Student: The target is Regulator of G protein signaling 21, from Dipnotetrapodomorpha: MPVKSTPTNAMAWSESMDTLLANQAGLDAFRTFLKSEFSEENVEFWLACEDYKKTESAEKIASKAMMIYSEFIQADAPKEINIDFSTRDLISRNISQPTLKCFDEAQRLIYSLMAKDSFPRFLKSEAYKKLVNSQQDGNHKRWLPFL

The starting antibody Fv is: VH: EVQLQQSGPELVKPGASVKMSCKASGYTFIKYNIHWVKQKPGQGLEWIGYIKPKKDSAKYNEKFKGKATLTSDKSSSTAYMELSSLTSEDSAVYYCARLRLNSYWGQGTLVTVSA VL: DIVMTQSPATLSVTPGDRVSLSCRASQSVPNYLHWYRQKSHESPRLLIKYASTLASGIPSRFSGSGSGSDFTLSINSVEPEDVGVYYCQNNFPAEWTFGSGTKLEIK

Computed backbone of the complex, before any changes:
């Protein structure tokens, strides 16, 4: 499906968190909103997993996996994400020899959490209203394909 | 700067309970967990558990379930540990600590259980 | 349960000596092994985090090595202030376990 500079509305944003996360201004607004709710680790984890999956060398895979584990997954991690014990345990068992897919289930769970919980609240927030208003200033709409 | 200030020493009778505090300052309280560690005189360190202020929930070493209860109060940036059904085996120094990234320890609370 | 075994239990040295303290985990703990020093009547102080990373404010004479299940803390020139008990500590994956300790003393 082609991505075009079409007119946007708030309902298109509510249907496509993917579009928001792919755009820097939208992402920045959402991250700021999550920070105000003390849940910015969710989007930071999601982004770290996206970067991790682009990793080319086995050496970098291992180091990046340990960084993500230590920052987001391990019990008492500084940005510990809210996932169930079995998901956390499986990652822990495999972190010594990680694959590019080792965080996929956790990433899916966190995406779903944001989509069902934080994202609907963001769409009703002042941060979102501010973002939408700033994007109605003519030439800046091109980065929001559905907004 | 990050500081963990613990409550003063406690002299208590067997069978009683004691509740001690750990007041945190110099950082955002809910972003880090507070661990508790036991050290009997002349002995090593034994992990009790931690409180997660963000979720108002705790995780315990199995040995201390039923003995220790960990809580926190977000408004005062204070973590608490209560020890129940005290015996002489509970006589120790108890530390609170923030153990991630940089390690910060309280000064310890001496609990003496005297018959 | 993961058991952290430290050796030797006591190490008597002369200032200026290079020393190595051993910590062995009963199961692999990748690099989630940390070293603390506790001086008499003081709280523990972090020296090394993640097996080999020097903690803030710790002198460069301290270093750590190893991964998996065998770890070493090295002091390349012991100073009198280094007297104390050294503990290794594991936090992988969800257990928080301290080793038995190595007492370092000056002859």
């Amino acid at each position: 499906m082609p991505v075009k500079s079409t007119p946007t509305n708030a309902m298109a944003w509510s249907e496509s968190m993917d579009t928001l996360l792919a755009n820097q201004a939208g992402l920045d607004a959402f991250r700021t909103f999550l920070k105000s709710e003390f849940s910015e680790e969710n989007v930071e984890f999601w982004l770290a997993c996206e970067d991790y999956k682009k990793t080319e060398s086995a050496e970098k895979i291992a180091s990046k996996a340990m960084m993500i584990y230590s920052e987001f997954i391990q019990a008492d991690a500084p940005k510990e994400i809210n996932i169930d014990f079995s998901t956390r345990d499986l990652i822990s068992r495999n972190i010594s020899q990680p694959t590019l897919k080792c965080f996929d289930e956790a990433q899916r769970l966190i995406y779903s959490l944001m989509a069902k919980d934080s994202f609907p609240r963001f769409l009703k927030s002042e941060a979102y209203k501010k973002l939408v208003n700033s994007q109605q200033d003519g030439n800046h709409k091109r980065w929001l394909p559905f907004l | 700067e990050v500081q963990l200030q613990q409550s003063g020493p406690e002299l208590v009778k067997p069978g009683a309970s004691v509740k001690m505090s750990c007041k945190a300052s110099g950082y955002t309280f809910i972003k880090y967990n507070i661990h508790w560690v036991k050290q009997k005189p002349g002995q090593g360190l034994e992990w009790i558990g931690y409180i997660k202020p963000k979720k108002d929930s705790a995780k315990y070493n199995e040995k201390f379930k039923g003995k220790a209860t960990l809580t926190s109060d977000k408004s005062s940036s204070t973590a608490y540990m209560e020890l129940s059904s005290l015996t002489s085996e509970d006589s120790a120094v108890y530390y609170c600590a923030r153990l991630r990234l940089n390690s910060y320890w309280g000064q310890g609370t001496l609990v003496t259980v005297s018959a | 349960d993961i058991v952290m075994t430290q050796s030797p239990a006591t190490l008597s040295v002369t200032p200026g000596d290079r020393v190595s303290l051993s910590c062995r985990a009963s199961q692999s703990v990748p690099n989630y092994l940390h070293w603390y020093r506790q001086k008499s009547h003081e709280s523990p102080r972090l020296l090394i985090k993640y097996a080999s990373t020097l903690a803030s404010g710790i002198p460069s004479r301290f270093s750590g090595s190893g991964s998996g299940s065998d770890f070493t803390l090295s002091i390349n020139s012991v100073e009198p202030e280094d007297v104390g008990v050294y503990y290794c500590q594991n936090n992988f994956p969800a257990e928080w376990t301290f080793g038995s300790g190595t007492k370092l003393e000056i002859k």

Tutor: All structures and binding effects here come from computation rather than measurement.

Student: Numbering each chain sequentially, does heavy-chain R100->Q make the predicted association less stable?

Tutor: No, it is predicted to become more stable, and this mutant becomes the baseline. In CDR-H3, arginine hydrogen-bonds to target Q74 and the backbone of S70 and D76. Glutamine bonds to target D76 itself and the backbone of D76 and A77, extending its packing to A77 and P78. The shorter amide seems to fit this loop better.

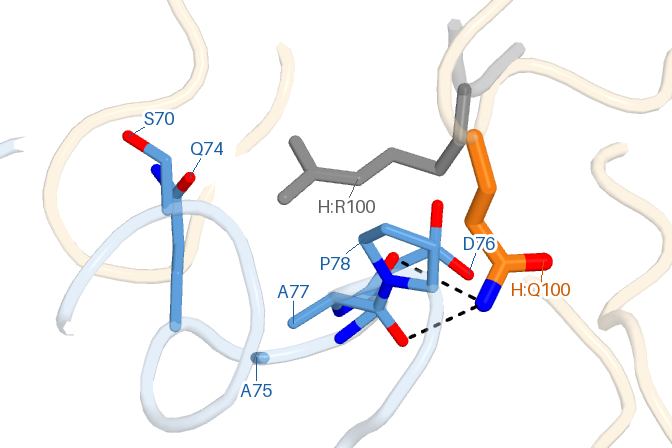
Heavy-chain R100->Q beside target Q74, D76, A77 and P78, with the old side chain gray, the new one orange and target residues blue. Here and below, any dashes link polar atoms that lie close in one sampled model; the description keeps to bonds found in a majority of the models.

Student: Is light-chain F92->L favourable for predicted binding?

Tutor: No, it is predicted to be very unfavourable. This CDR-L3 phenylalanine rests against Y69 and I95 on the target's helices, and leucine yields no reliable pose. Hydrophobicity alone apparently cannot replace the broad ring.

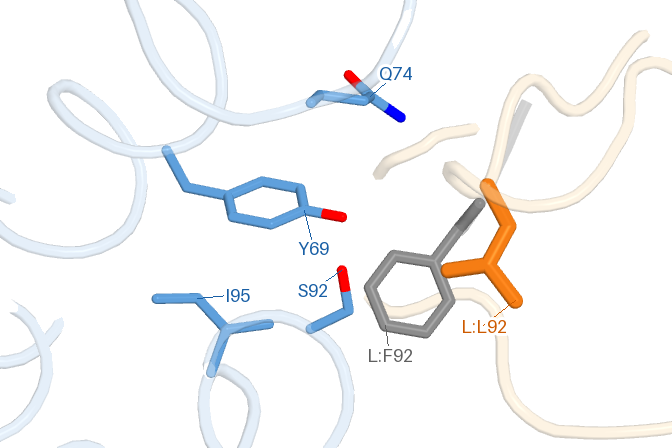
Light-chain F92->L, overlaid on the earlier pose, near target Y69 and I95.

Student: Does light-chain N91->T/F92->H improve predicted affinity?

Tutor: No, predicted affinity drops sharply. In the baseline, the light-chain N91 backbone bonds to target Q74 while its neighbour covers target Y69 and I95. The mutant cannot be placed with confidence. Histidine may be too polar for that patch, but either mutation could be responsible.

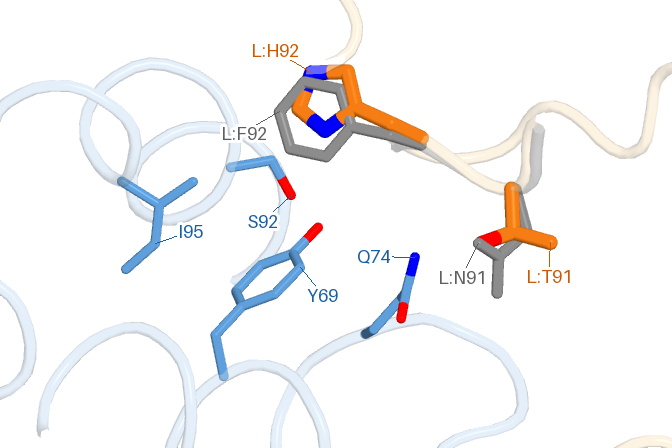
Light-chain N91->T/F92->H, overlaid on the earlier pose, near target Y69, Q74 and I95.

Student: Does light-chain P93->E destabilize the modelled association?

Tutor: Yes, the modelled association becomes far less stable. This CDR-L3 proline only grazes target Y69, Q74, A75 and S92, and glutamate gives no dependable pose. A negative charge near target D89 may be unwelcome, though the contacts don't establish that.

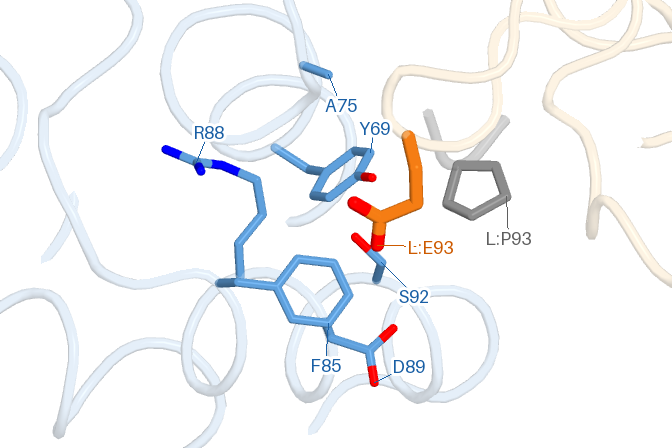
Light-chain P93->E near target Y69, D89 and S92.

Student: Is heavy-chain Y50->V/light-chain Y32->G a favourable change?

Tutor: It is predicted to be neutral, so the baseline stays. The CDR-H2 tyrosine lies against target D76, whereas valine meets target F85 in a shifted pose. In CDR-L1, glycine gives up packing against target Y69 and Q74 and a hydrogen bond to S70. Heavy-chain N33 switches from target D76 to E80, among other rearrangements that may offset the losses.

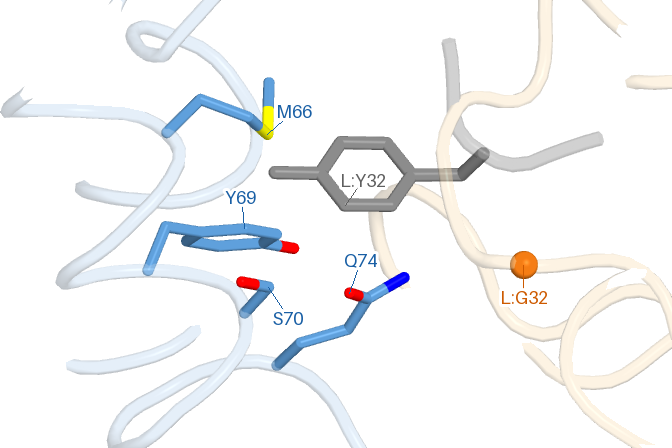
Light-chain Y32->G near target Y69, S70 and Q74.

Student: Does light-chain P30->I improve computed affinity?

Tutor: Yes, computed affinity improves, and the mutation joins the baseline. Proline in CDR-L1 scarcely reaches target S96, while isoleucine settles against M66 on a target helix. Pairing two nonpolar side chains plausibly explains the gain.

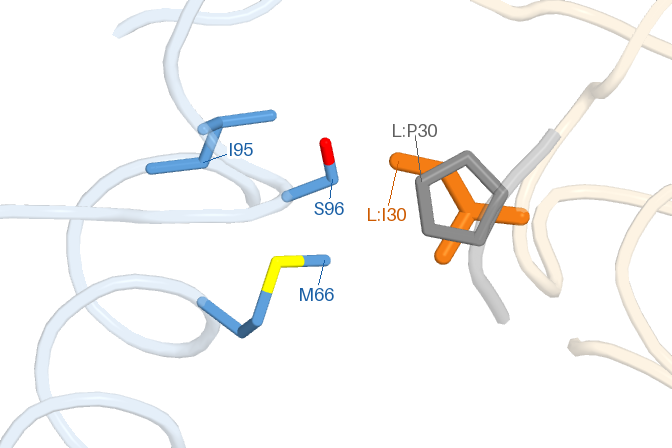
Light-chain P30->I near target M66, I95 and S96.

Student: Does light-chain N91->V make the predicted complex less stable?

Tutor: Yes, it is predicted to be much less stable, and no trustworthy pose emerges. The original hydrogen bond to target Q74 uses backbone atoms that valine also has. Perhaps asparagine helps shape CDR-L3 so that this bond can form.

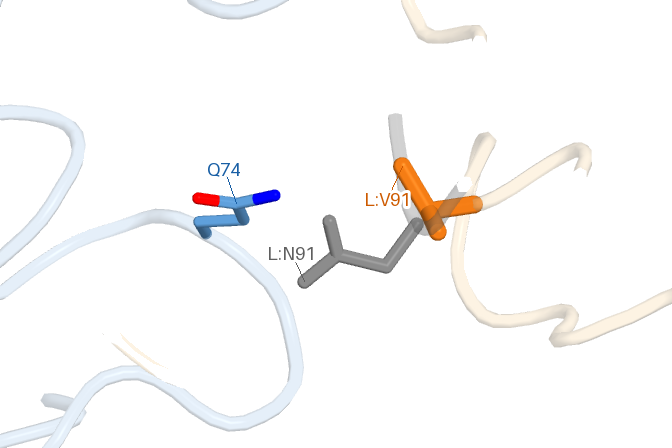
Light-chain N91->V near target Q74.

Student: Is heavy-chain N33->G/L101->M favourable for modelled binding?

Tutor: It is modelled as neither favourable nor harmful, and isn't kept. Glycine in CDR-H1 uses its backbone to replace asparagine's hydrogen bond to target D76, and methionine in CDR-H3 touches target P78 as leucine does. Both roles seem preserved, although other contacts come and go.

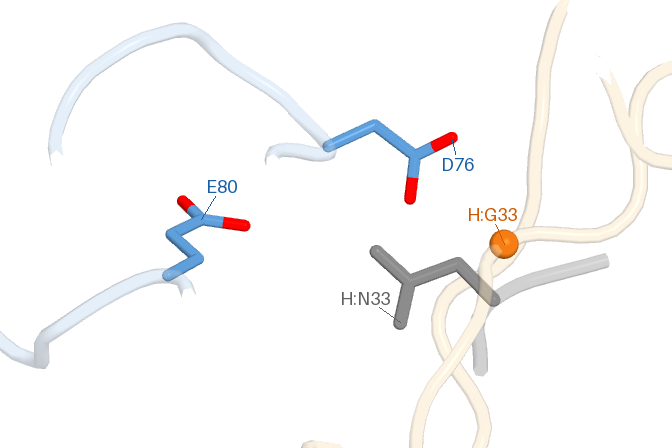
Heavy-chain N33->G near target D76 and E80.

Student: Does light-chain I30->G/N91->D improve expected affinity?

Tutor: No, expected affinity falls steeply, and the pose is uncertain. Glycine removes the side chain touching target M66, while aspartate puts a charge on the residue whose backbone bonds to target Q74. Both could hurt, but their effects can't be separated.

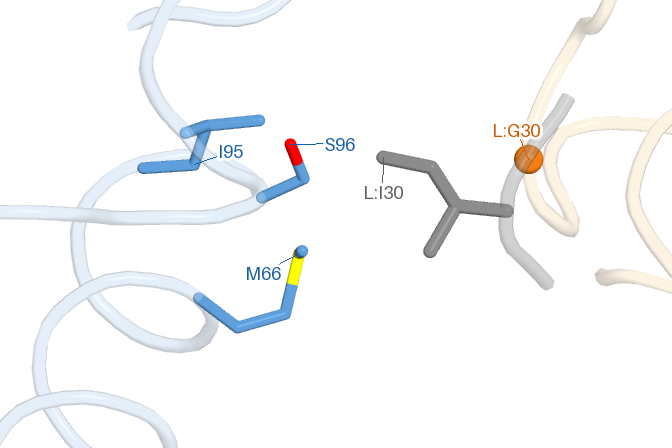
Light-chain I30->G near target M66, I95 and S96.

Student: With light-chain I30 in the baseline, does light-chain F92->L destabilize the predicted association?

Tutor: Yes, the predicted loss is again large. This time leucine can be placed, but it only brushes target Y69 and S92, losing the ring's packing against target Y69 and I95. That suggests it cannot span the patch.

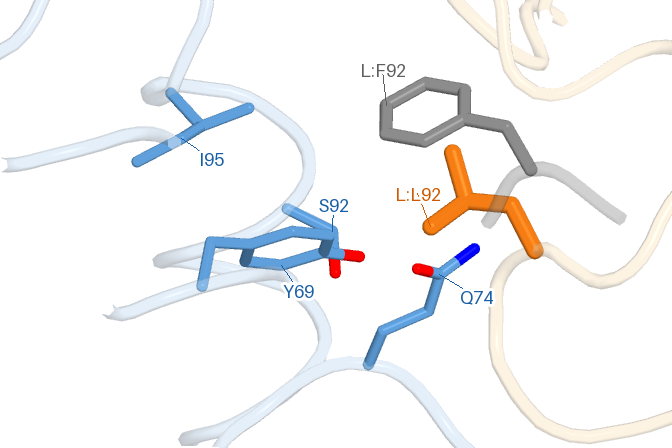
Light-chain F92->L near target Y69, S92 and I95.

Student: Is heavy-chain H35->D a favourable change?

Tutor: No, it is predicted to be strongly unfavourable. This CDR-H1 histidine presses against target D76 and hydrogen-bonds to it. Aspartate makes no lasting contact, and heavy-chain Q100 also loses a bond to that target residue. The likely problem is replacing an acid's partner with a shorter, like-charged group.

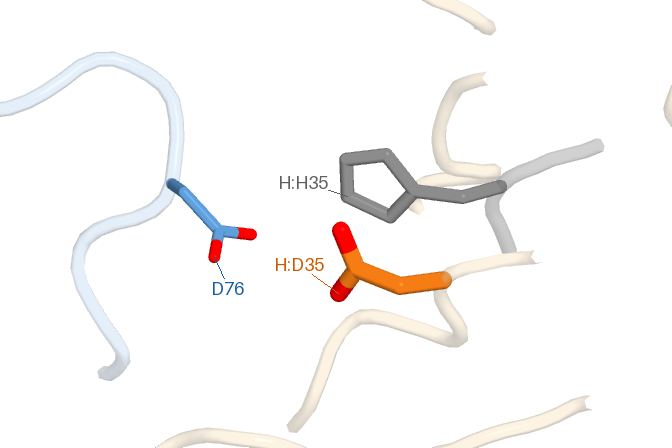
Heavy-chain H35->D near target D76.

Student: Does light-chain P93->Q improve predicted affinity?

Tutor: No, predicted affinity drops. Like proline, glutamine only skims the target, here at A75 and S92. Despite new polar contacts elsewhere, light-chain Y32 loses its bond to target S70 and heavy-chain L101 leaves target P78. A flexible polar side chain seems to offer little here.

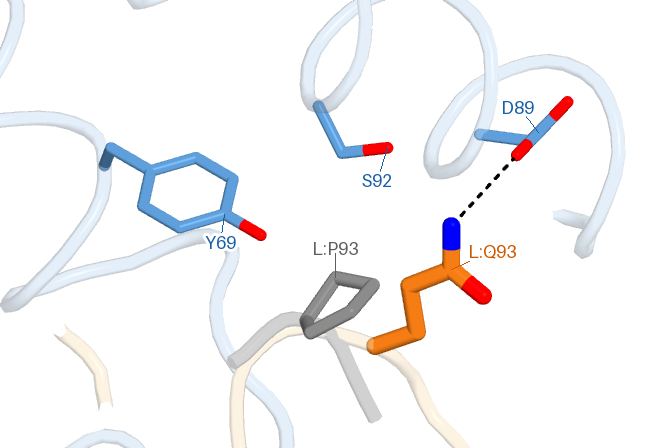
Light-chain P93->Q near target Y69, D89 and S92.

Student: Does heavy-chain S57->N/light-chain P93->F make the modelled association less stable?

Tutor: No, the modelled association becomes more stable, and both mutations enter the baseline. Phenylalanine sits against target S92, which proline only grazes. In CDR-H2, asparagine just reaches target N82, where serine has no consistent contact. The pose shifts: heavy-chain Y50 gains hydrogen bonds to target E80 and the D76 backbone, while several contacts with target F38 disappear. The ring may supply packing that glutamate and glutamine don't, but neither mutation can be credited alone.

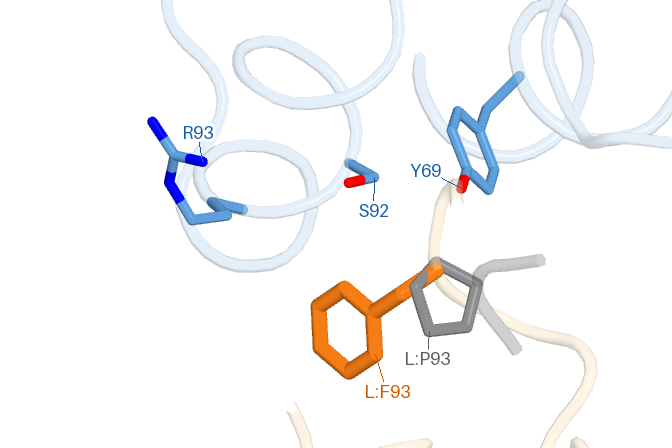
Light-chain P93->F near target Y69, S92 and R93.

Student: Is heavy-chain N33->D/Q100->M favourable for computed binding?

Tutor: No, it is computed to be very unfavourable, with no convincing pose. Both original amides hydrogen-bond to target D76, the glutamine to its backbone. Aspartate brings a like charge and methionine lacks a side-chain donor, so either could undermine that network.

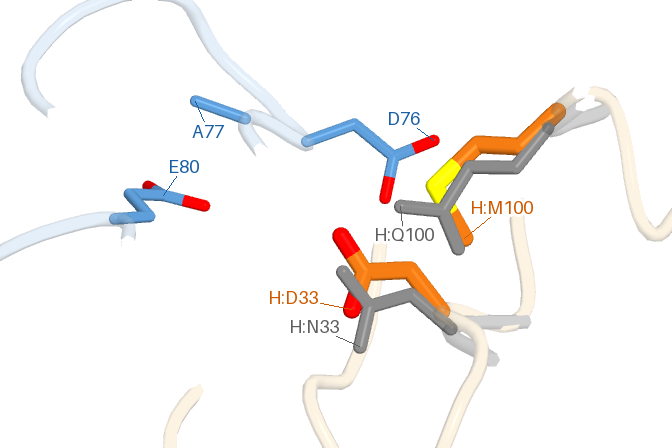
Heavy-chain N33->D/Q100->M, overlaid on the earlier pose, near target D76, A77 and E80.

Student: Does light-chain E95->Q improve modelled affinity?

Tutor: No, modelled affinity drops. This CDR-L3 glutamate leans on target F85, whereas glutamine holds no steady contact. Their similar size suggests that charge matters, but the contacts don't show why.

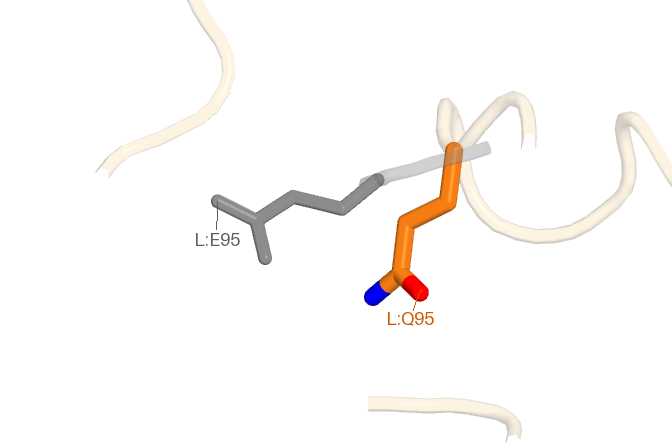
Light-chain E95->Q, with the old binder overlaid on the new pose and no target residue close enough to draw.

Student: Does light-chain A94->T destabilize the predicted complex?

Tutor: Yes, it is predicted to be less stable. Alanine in CDR-L3 fits against F85, R88 and D89 on a target helix, and threonine keeps only the first two contacts. Its branched side chain may be too bulky to sit as closely.

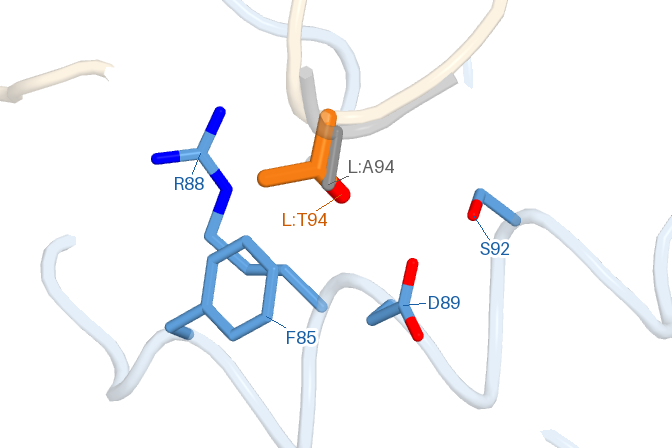
Light-chain A94->T near target F85, R88 and D89.

Student: Is heavy-chain K52->R a favourable change?

Tutor: It is predicted to be neutral, so lysine stays in CDR-H2. Both residues lie against target E80 and form a salt bridge with it. Arginine adds a bond to that residue's backbone without evident benefit, suggesting that either positive side chain serves.

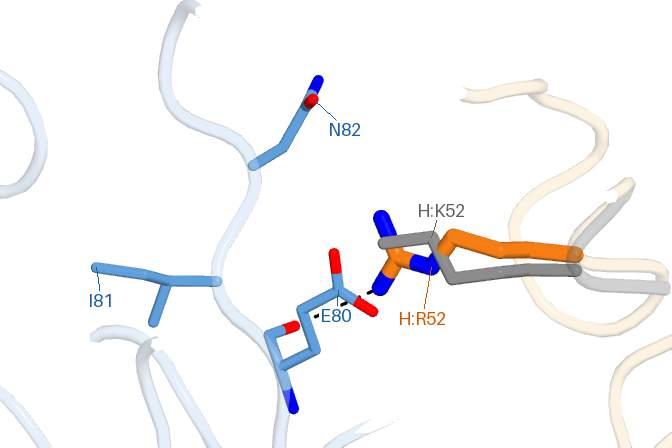
Heavy-chain K52->R near target E80, I81 and N82.

Student: Which design comes out best overall?

Tutor: The one carrying heavy-chain S57->N/R100->Q and light-chain P30->I/P93->F, which is predicted to bind far better than the start, with a confidently modelled interface: VH: EVQLQQSGPELVKPGASVKMSCKASGYTFIKYNIHWVKQKPGQGLEWIGYIKPKKDNAKYNEKFKGKATLTSDKSSSTAYMELSSLTSEDSAVYYCARLQLNSYWGQGTLVTVSA VL: DIVMTQSPATLSVTPGDRVSLSCRASQSVINYLHWYRQKSHESPRLLIKYASTLASGIPSRFSGSGSGSDFTLSINSVEPEDVGVYYCQNNFFAEWTFGSGTKLEIK

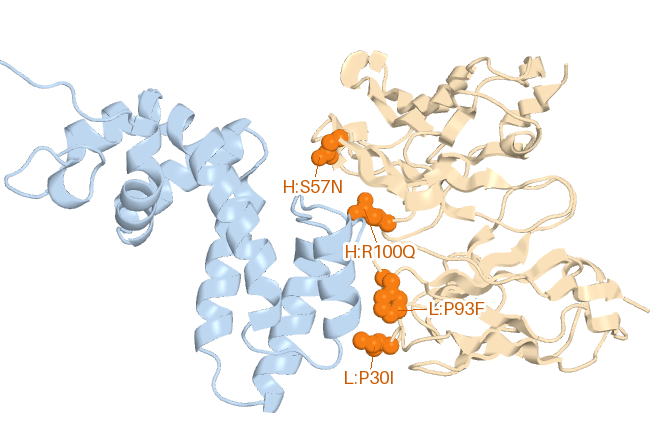
The final complex, with the target pale blue, the binder pale orange and side chains that differ from the start as orange spheres.

Student: What does this target want from a binder?

Tutor: Around the target's D76 loop, the predictions favour neutral hydrogen-bond donors: heavy-chain H35 and Q100, supported by N33 and Y50, which each tolerate replacement in a double mutant. Target E80 accepts either lysine or arginine at heavy-chain 52.

Against the target's helices, they favour close packing from the light chain: an aromatic F92 on target M66, Y69 and I95, a small A94 on target F85, R88 and D89, and E95 beside target F85. Light-chain F93 is favoured together with heavy-chain N57. Nonpolar light-chain I30 helps when introduced, although its contact with target M66 isn't evident in the final pose.

The predictions also favour keeping light-chain N91, whose backbone meets target Q74. They argue against an acid at heavy-chain 35 and, in the light chain, against leucine at 92, glutamate or glutamine at 93, threonine at 94 and glutamine at 95.